The target was a DUF1508 domain-containing protein: MSAQWTWTYLDADGKPMSGGALVTSGFPSQSEAESWLGEEWRDLADAGVDSVTLHHEDAVVYGPMSLRPAQ

The starting antibody Fv, numbered sequentially along each chain: VH: QVQLVQSGAEVKKPGASVKVSCKASGYTITDHLMNWMRQAPGQGLEWMGWIVWAIPARTYADKFQGRVTFTLDTSISTAYMELSRLRSDDTAVYYCAREGRIGSGYIYVLDIWGQGTLVTVSS VL: DVVMTQSPLSLPVTLGQPASISCRSSQSLVDSNGNTYLHWYLQKPGQSPQLLIYLVSNRASGVPDRFSGSGSGTDFTLKISRVEAEDVGVYYCMQNYVGPGTFGQGTKLEIK

Backbone model:
């Protein structure tokens, strides 16, 4: 397996989400994964994603991070 | 065209707070990751954290946890960094910088920087 | 965090002469596709940093061809074939392969 950064996604009930337009394939760098989130977070939220977790290979880097407004 | 304009220099006493503004023009501020860095006199650049719109917790470097807050006012396209309980070693130039694409792929760099805001903390 | 170590930290150069700056990372910056996430920034006096070189060797828009970058894995070099007065400033290497992105200490280039 390639050494890559991946996002995983939970819905509002804490259930894993996958498939469809959700990008689950790896990013070749952490900066690309993070910048992609900065570009795509609205589309993720609109698709029902409640939180995201960043992984490097099998290890959690950080998360879950809520996509709900902090207000 | 595309630019980030920061607020002016500040002189503060230890224990006070400072709030630096970063106004974006020529692009939609919520479409890009924004980073905050600082540069103490005679030292290199130090990452403080980044912000994505609508994430309730921002990502802050460990040394700034509990003292720094990032906020955003989309109505005036302005990001803010507030640093509290200032110490003399917080004297630095503070920068906002966005991440943007370069080249033909998904390579991201800090492509647009604010001009910097000098914060001086002294008795 | 990935530590970026530059040398020299101070680089006085005679106009028209070549200059060379070294950067070493505490770990490999190479991804599974062979891209190497090492970038160079120049901070001219009184200005904010600006991108000079990305992915080791690619010049950013508007950067003269007297600037070149090279290196592999953990060891990188920025070269200026003939230093001009406008090249004065502090040069930083930077990695964004693994977060947080980190900068070298900077190399101050000045005309002697």
């Amino acid at each position: 397996m390639s050494a890559q950064w991946t996002w995983t996604y939970l819905d509002a009930d804490g259930k894993p989400m996958s498939g469809g337009a959700l990008v689950t394939s790896g990013f070749p760098s952490q900066s690309e994964a993070e910048s992609w989130l900065g570009e795509e977070w609205r589309d993720l939220a609109d698709a029902g994603v409640d939180s995201v977790t960043l992984h490097h290979e099998d290890a959690v880097v950080y998360g879950p991070m809520s996509l709900r407004p902090a207000q | 065209q595309v630019q980030l304009v920061q607020s002016g220099a500040e002189v503060k006493k230890p224990g006070a707070s400072v709030k630096v503004s970063c106004k974006a023009s020529g692009y939609t501020i919520t479409d890009h990751l924004m980073n905050w860095m600082r540069q103490a006199p005679g030292q290199g650049l130090e990452w403080m954290g980044w912000i994505v719109w609508a994430i309730p917790a921002r990502t802050y470097a460990d040394k700034f946890q509990g003292r720094v807050t990032f906020t955003l006012d989309t109505s005036i396209s302005t990001a803010y960094m507030e640093l509290s309980r200032l110490r003399s070693d917080d004297t630095a130039v503070y920068y906002c910088a966005r991440e943007g694409r370069i080249g033909s792929g998904y390579i991201y760099v800090l492509d647009i920087w604010g001009q910097g805001t000098l914060v001086t903390v002294s008795s | 965090d990935v530590v970026m170590t530059q040398s020299p930290l101070s680089l006085p150069v005679t106009l028209g002469q070549p200059a060379s700056i070294s950067c070493r990372s505490s770990q490999s910056l190479v991804d599974s596709n062979g891209n190497t996430y090492l970038h160079w920034y120049l901070q001219k006096p009184g200005q904010s940093p600006q991108l000079l070189i990305y992915l080791v060797s690619n010049r950013a828009s508007g950067v003269p061809d007297r600037f070149s970058g090279s290196g592999s894995g953990t060891d990188f070099t920025l070269k200026i074939s003939r230093v001009e007065a406008e090249d004065v400033g502090v040069y930083y290497c930077m990695q964004n392969y693994v977060g947080p992105g980190t900068f070298g200490q900077g190399t101050k280039l000045e005309i002697k």

Every structure and outcome here came from a computer prediction, and none from a laboratory measurement.

The first variant paired H:W50R in the heavy chain with L:N96S in the light chain, and it scored far below its parent, the starting design. H:W50, in CDR-H2, had rested against E34, Y62 and M65 of the target, whose residues carry no prefix. L:N96, in CDR-L3, had hydrogen-bonded to S31. With both replaced, the antibody could not be placed reliably on the target. Losing the broad aromatic surface may have been responsible, or shortening the polar side chain, or both.

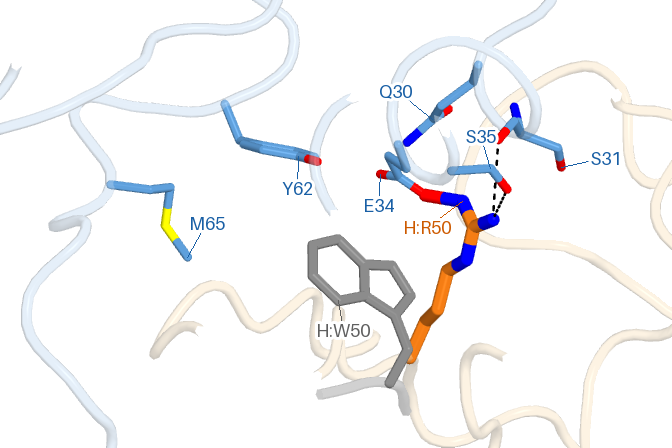
Here is H:W50R, with the old side chain in gray, the new one in orange, and target residues including E34, Y62 and M65 in blue. The close-ups each come from a single predicted structure, whose polar contacts are dashed; the text counts only contacts that most of the models share.

Next came H:D31Y, H:P56D and L:D31I, and predicted binding was reduced. In the parent, H:D31 of CDR-H1 formed a salt bridge with R42, H:P56 of CDR-H2 lay against S66 and A70, and L:D31 of CDR-L1 met P28. Each mutation altered charge as well as shape, and the modelled complex was too uncertain to show which mattered.

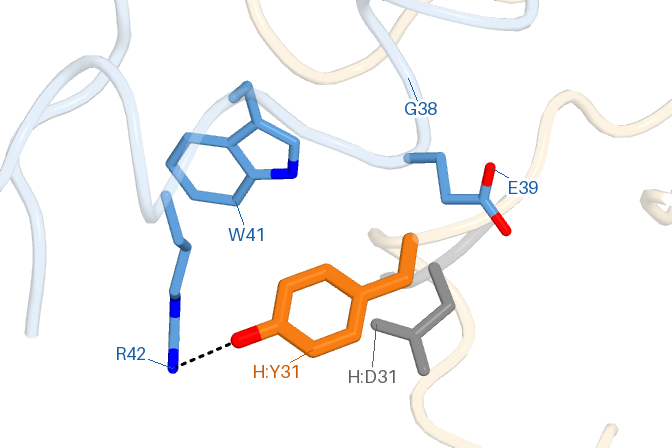
H:D31Y is shown with target residues G38, E39, W41 and R42.

H:I107L, in CDR-H3, left predicted binding essentially unchanged. Isoleucine only grazed E32, and leucine, its equally hydrophobic isomer, did the same. A backbone hydrogen bond from L:N96 to S31 disappeared at no evident cost, and the starting design remained the parent.

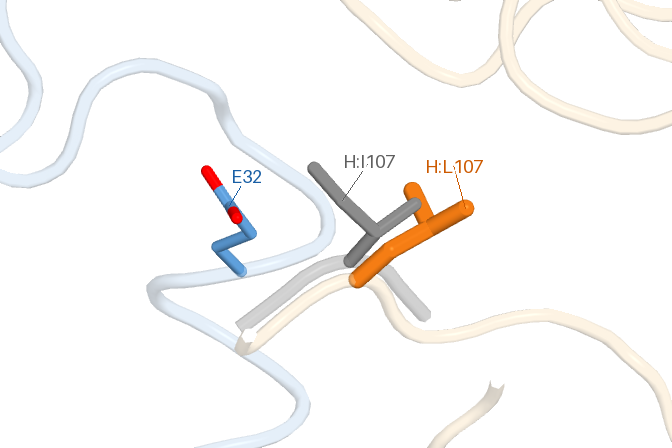
H:I107L appears beside target residue E32.

The variant with H:T59Y and L:S32E scored about level with the parent. In CDR-H2, the tyrosine reached Y62, where threonine had made no consistent contact. In CDR-L1, the glutamate kept the contact with S2 and added a hydrogen bond to Q4. H:P56 also settled against R68 and P69. So a busier interface did not necessarily rank higher, and neither mutation was kept.

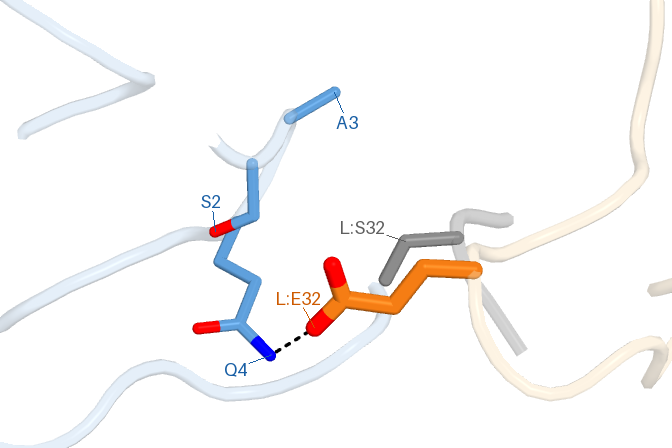
This view shows L:S32E with target residues S2, A3 and Q4.

With H:H32T, H:I107T and L:Y97S together, predicted affinity was much lower, and no dependable structure of the complex emerged. The two heavy-chain residues had only brushed G38 and E32, respectively. L:Y97, however, had leaned on W5 and S29 from CDR-L3 while its backbone paired with that of Q30. That made the loss of its ring the likeliest cause, although the mutation was never tested alone.

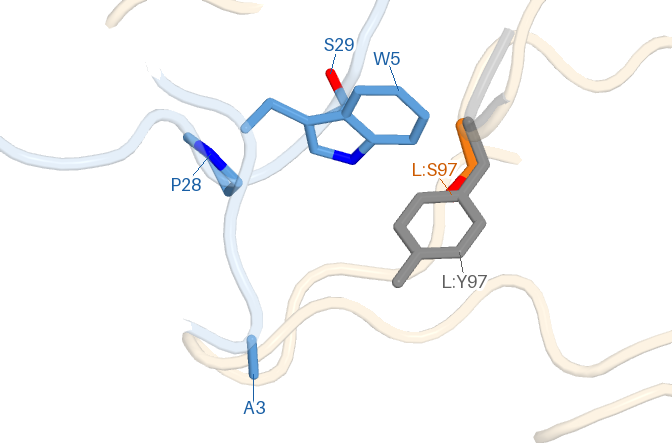
L:Y97S is drawn among target residues A3, W5, P28 and S29.

Then two side chains were trimmed, by H:I55A and L:D31G, and predicted binding was improved. H:I55 in CDR-H2 had contacted M65 and L67, whereas alanine just skimmed A70. The glycine in CDR-L1 barely reached S2 and P28, but its neighbours gained contacts: L:S32 hydrogen-bonded to Q4, and L:N33 met P28. H:L33 also picked up S35. Perhaps removing bulk or charge let the loops sit more comfortably. Both mutations went forward in the new parent.

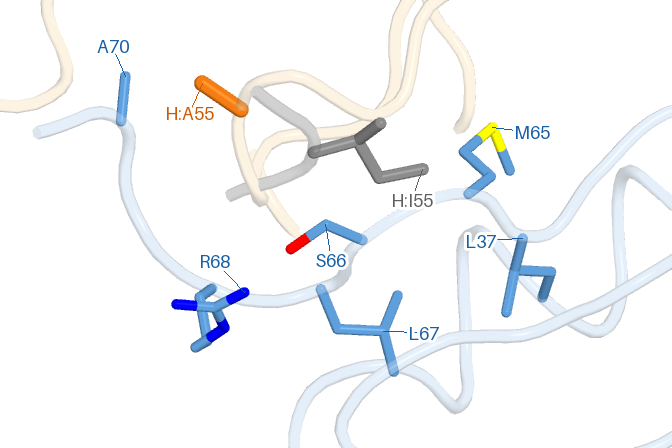
Here H:I55A is seen with target residues including M65, L67 and A70.

The next variant added H:D31S, H:A54F and H:Y108S, and it scored above that parent. H:A54 had hardly touched L67, but phenylalanine spread from CDR-H2 across W41, L67, R68 and P69, a largely nonpolar surface well suited to a ring. H:D31 had already lost its salt bridge, so serine there sacrificed little. In CDR-H3, H:Y108 gave up its packing against E32, S35 and E39 and its hydrogen bond to E39, leaving a serine at the fringe of S31 and S35. Meanwhile H:Y106 engaged E32 and W36, H:R101 pressed against E39, and H:L33 let go of S35. The gain could have come from the new ring or from the reorganized CDR-H3 contacts, and all three mutations were kept.

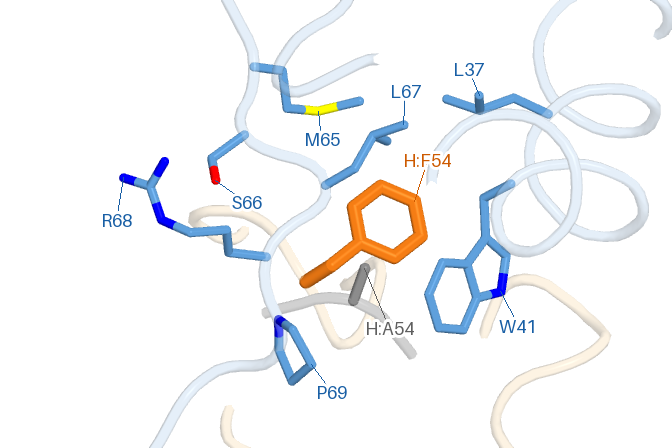
H:A54F is shown with target residues including W41, L67, R68 and P69.

L:V98I made no real difference to predicted affinity. Valine at this CDR-L3 position already lay against W5, and isoleucine found the same partner and nothing more. The smaller hydrophobic side chain was apparently enough, and it stayed.

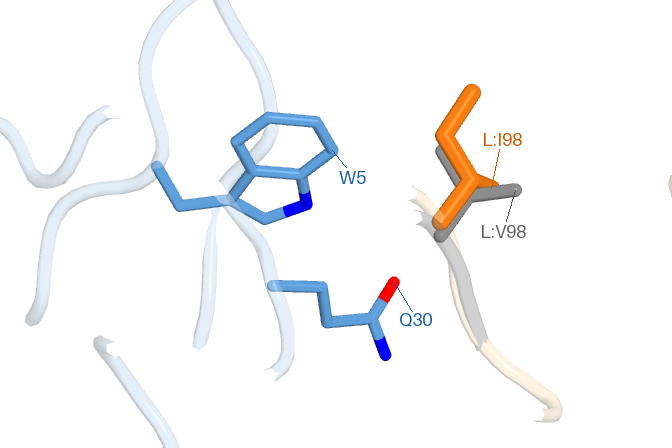
L:V98I appears with target residues W5 and Q30.

Back in CDR-L1, L:G31N scored far below the parent. Locally it looked attractive: where glycine had scarcely met P28, asparagine lay against it and hydrogen-bonded to the backbones of A3 and P28. Across the interface, though, H:R101 lost its packing against E39, H:Y106 a hydrogen bond to E40, and H:I107 its contact with E32. One reading is that making room for a side chain here shifted the antibody at the expense of CDR-H3. Glycine was retained.

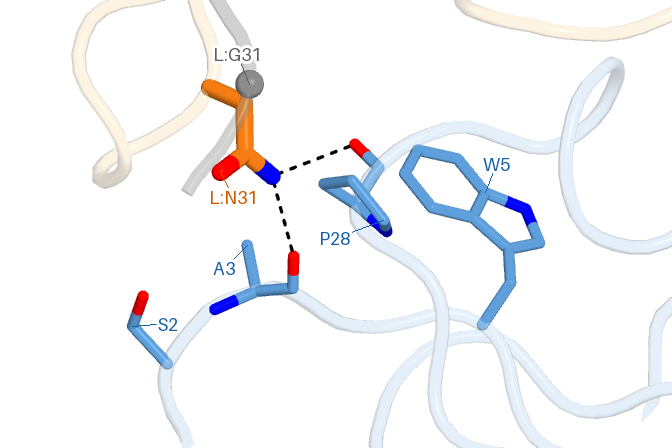
This is L:G31N with target residues S2, A3, W5 and P28.

In the same loop, L:Y37W sharply reduced predicted binding. The tyrosine had fitted against S29 and E32 and made a hydrogen bond to E32. Tryptophan is bulkier and has no hydroxyl, so it may have spoiled both the fit and the bond, but the variant gave no trustworthy pose in which to check that.

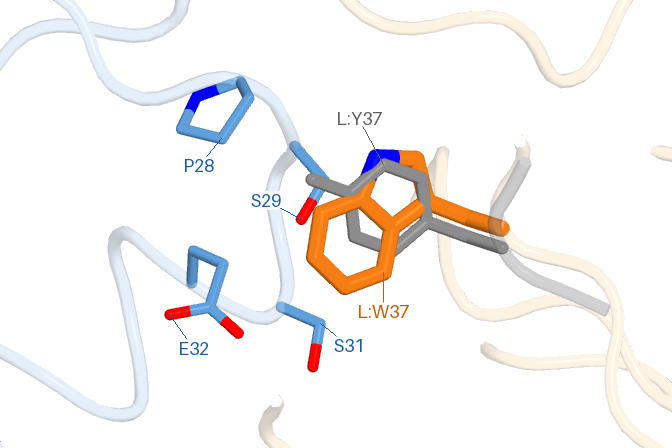
L:Y37W is drawn with target residues P28, S29, S31 and E32.

Over in CDR-L3, L:G101R gave higher predicted affinity. Glycine had no stable target contact, while the long, positively charged arginine formed a salt bridge with E34. L:N96 also gained a hydrogen bond between its backbone and that of S31. These additions apparently outweighed the loss of contacts from H:F54 to R68, H:Y106 to E40 and H:I107 to E32. Here the gain belonged to a single mutation, and this variant became the parent.

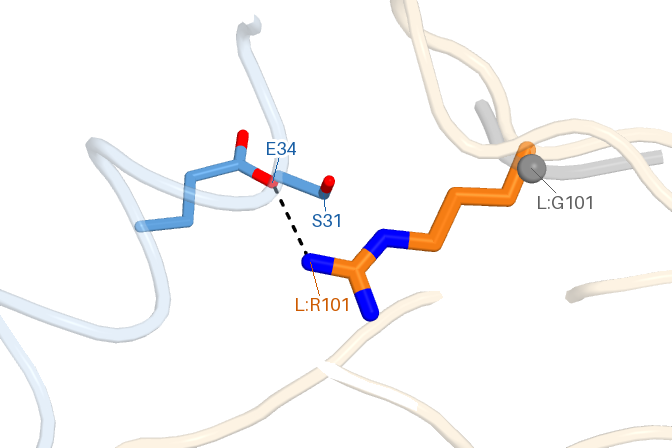
L:G101R is seen beside target residues S31 and E34.

Predicted binding was about the same after H:V52M. In CDR-H2, valine had touched W41, and the longer methionine touched L37 instead. That looked like an even trade of hydrophobic partners on the same helix, and valine stayed.

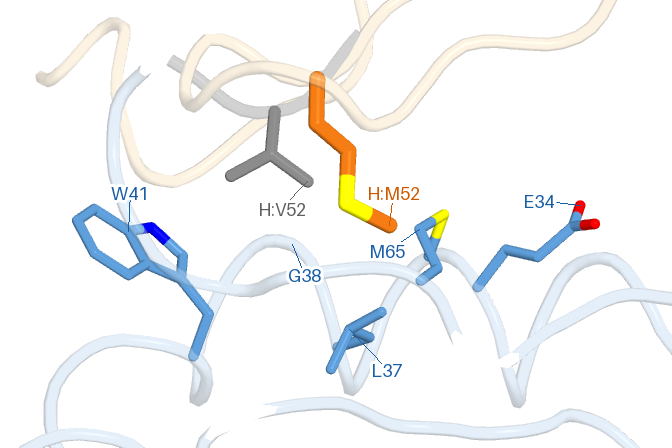
Here is H:V52M with target residues including L37, G38 and W41.

A variant combining H:L33F, L:S32P and L:Y97F scored far below the parent. Yet H:F33 in CDR-H1 still met E34, and L:F97 kept the tyrosine's contacts with W5, S29 and Q30. L:P32 stayed against S2 and P28 but, having no hydrogen-bond donor, lost the bond to Q4. Elsewhere, L:N96 lost its backbone pairing with S31, while H:Y106 gained a backbone hydrogen bond to S35 and H:I107 regained E32. The missing bonds or a stiffened CDR-L1 may have contributed, but the contacts did not fully explain so large a drop.

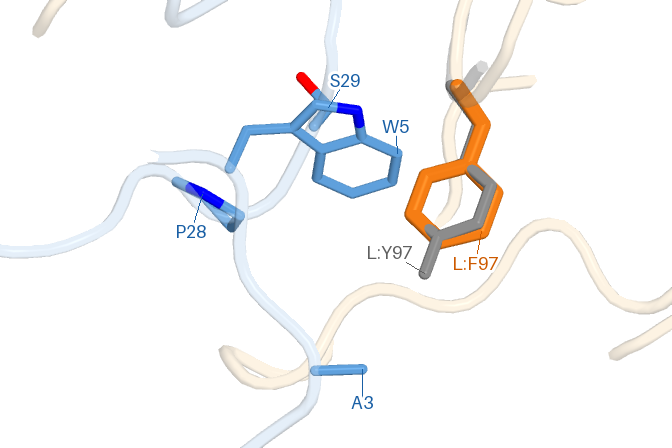
L:Y97F is shown with target residues A3, W5, P28 and S29.

With H:Y106N, predicted affinity hardly moved. The tyrosine had covered E32, S35, W36 and E39 and hydrogen-bonded to E39, whereas asparagine made only glancing contact with E32. L:Y37 lost its hydrogen bond to E32 as well. The rest of CDR-H3 seemed to compensate, because H:R101 formed a salt bridge with E32 and H:S108 a hydrogen bond to S35. The parent kept its tyrosine.

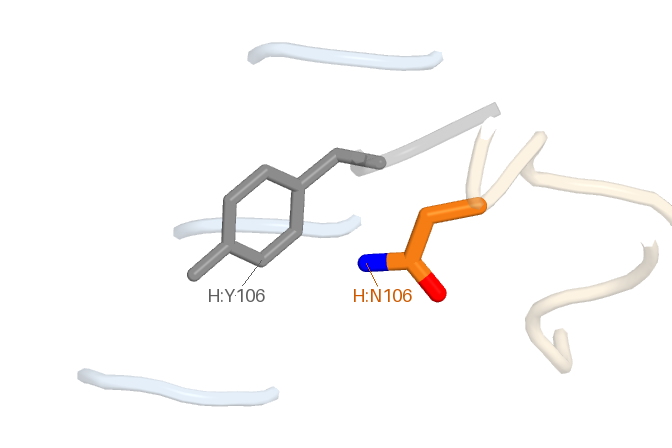
H:Y106N is shown with the parent laid onto the variant's pose and no target residue near enough to draw.

When H:R101N, H:Y106V and L:G31M were combined, predicted binding was greatly reduced. H:R101 had formed a salt bridge with E39 and a hydrogen bond to the backbone of S35, and H:Y106 had covered the same acidic stretch. Replacing both plausibly left CDR-H3 unable to compensate, while methionine put bulk where glycine had just cleared P28. The variant could not be positioned with confidence, and these possible causes remained entangled.

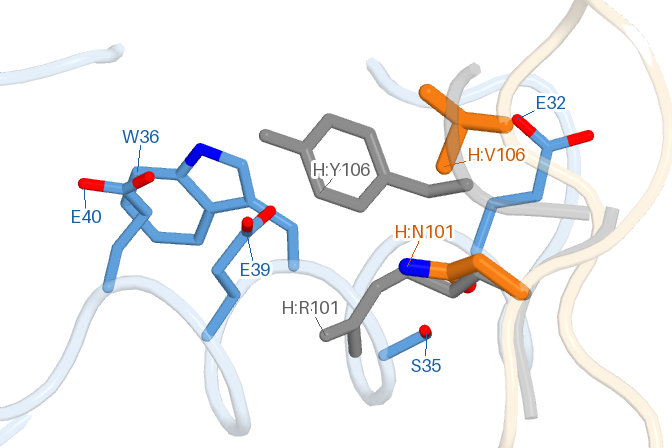
H:Y106V and H:R101N are shown with the variant laid onto the parent's pose, beside target residues E32, S35, W36, E39 and E40.

H:P56M scored on a par with the parent. Proline at this CDR-H2 position had only faint contact with R68, P69 and A70, and methionine had similarly faint contact with M65 and S66. Neither seemed to contribute much, and the mutation was not carried forward.

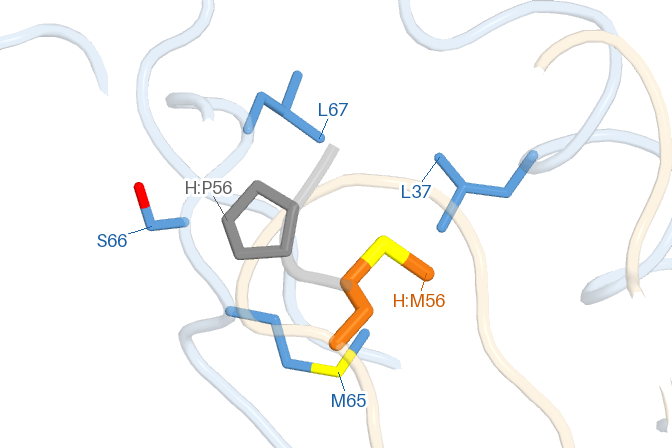
H:P56M is shown with the parent laid onto the variant's pose, beside target residues L37, M65, S66 and L67.

The best design overall therefore carried H:D31S, H:A54F, H:I55A, H:Y108S, L:D31G and L:G101R. It scored far above the starting design, and its interface was predicted with confidence.

Its sequence was: VH: QVQLVQSGAEVKKPGASVKVSCKASGYTITSHLMNWMRQAPGQGLEWMGWIVWFAPARTYADKFQGRVTFTLDTSISTAYMELSRLRSDDTAVYYCAREGRIGSGYISVLDIWGQGTLVTVSS VL: DVVMTQSPLSLPVTLGQPASISCRSSQSLVGSNGNTYLHWYLQKPGQSPQLLIYLVSNRASGVPDRFSGSGSGTDFTLKISRVEAEDVGVYYCMQNYVGPRTFGQGTKLEIK

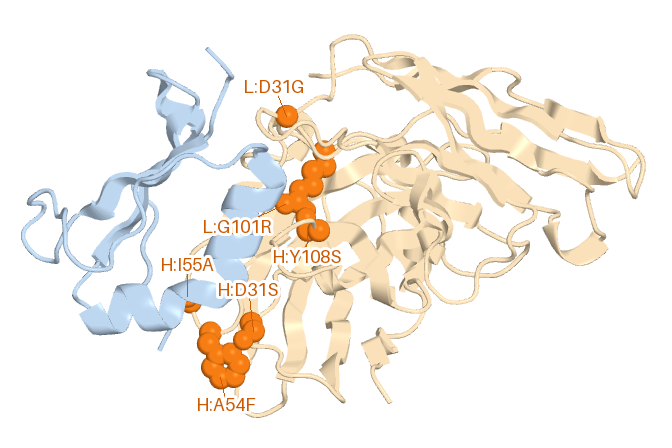
The whole final complex is shown with the target in pale blue, the binder in pale orange, and the side chains that differ from the start as orange spheres.

So what did this target want from a binder? Along its acidic helix, the predictions favored positive charges and aromatic side chains able to donate hydrogen bonds. L:R101 and H:W50 met E34, H:R101 and H:Y106 met E39, and L:Y37 met E32. The evidence was clearest for L:R101 and L:Y37, where single mutations isolated the effects, while H:Y106 proved replaceable by asparagine with H:R101 in place.

Around the target's tryptophans, the predictions favored hydrophobic partners: H:F54 and H:V52 at W41, and L:Y97 and L:V98 at W5. Hydrogen bonds from L:N96 to S31, from the CDR-L3 backbone to Q30 and from L:S32 to Q4 supported that packing. Small residues also had their place, above all glycine at L:31, along with alanine at H:55 and serine at H:108, though those two were only tested in combination.

The predictions argued against asparagine at L:31 and tryptophan at L:37 and, less specifically, against combinations that removed H:W50, L:N96, L:Y97 or H:R101 or put proline at L:32. Extra contacts at the edges did not by themselves raise predicted affinity, so a new contact was best judged by what happened to the rest of the interface.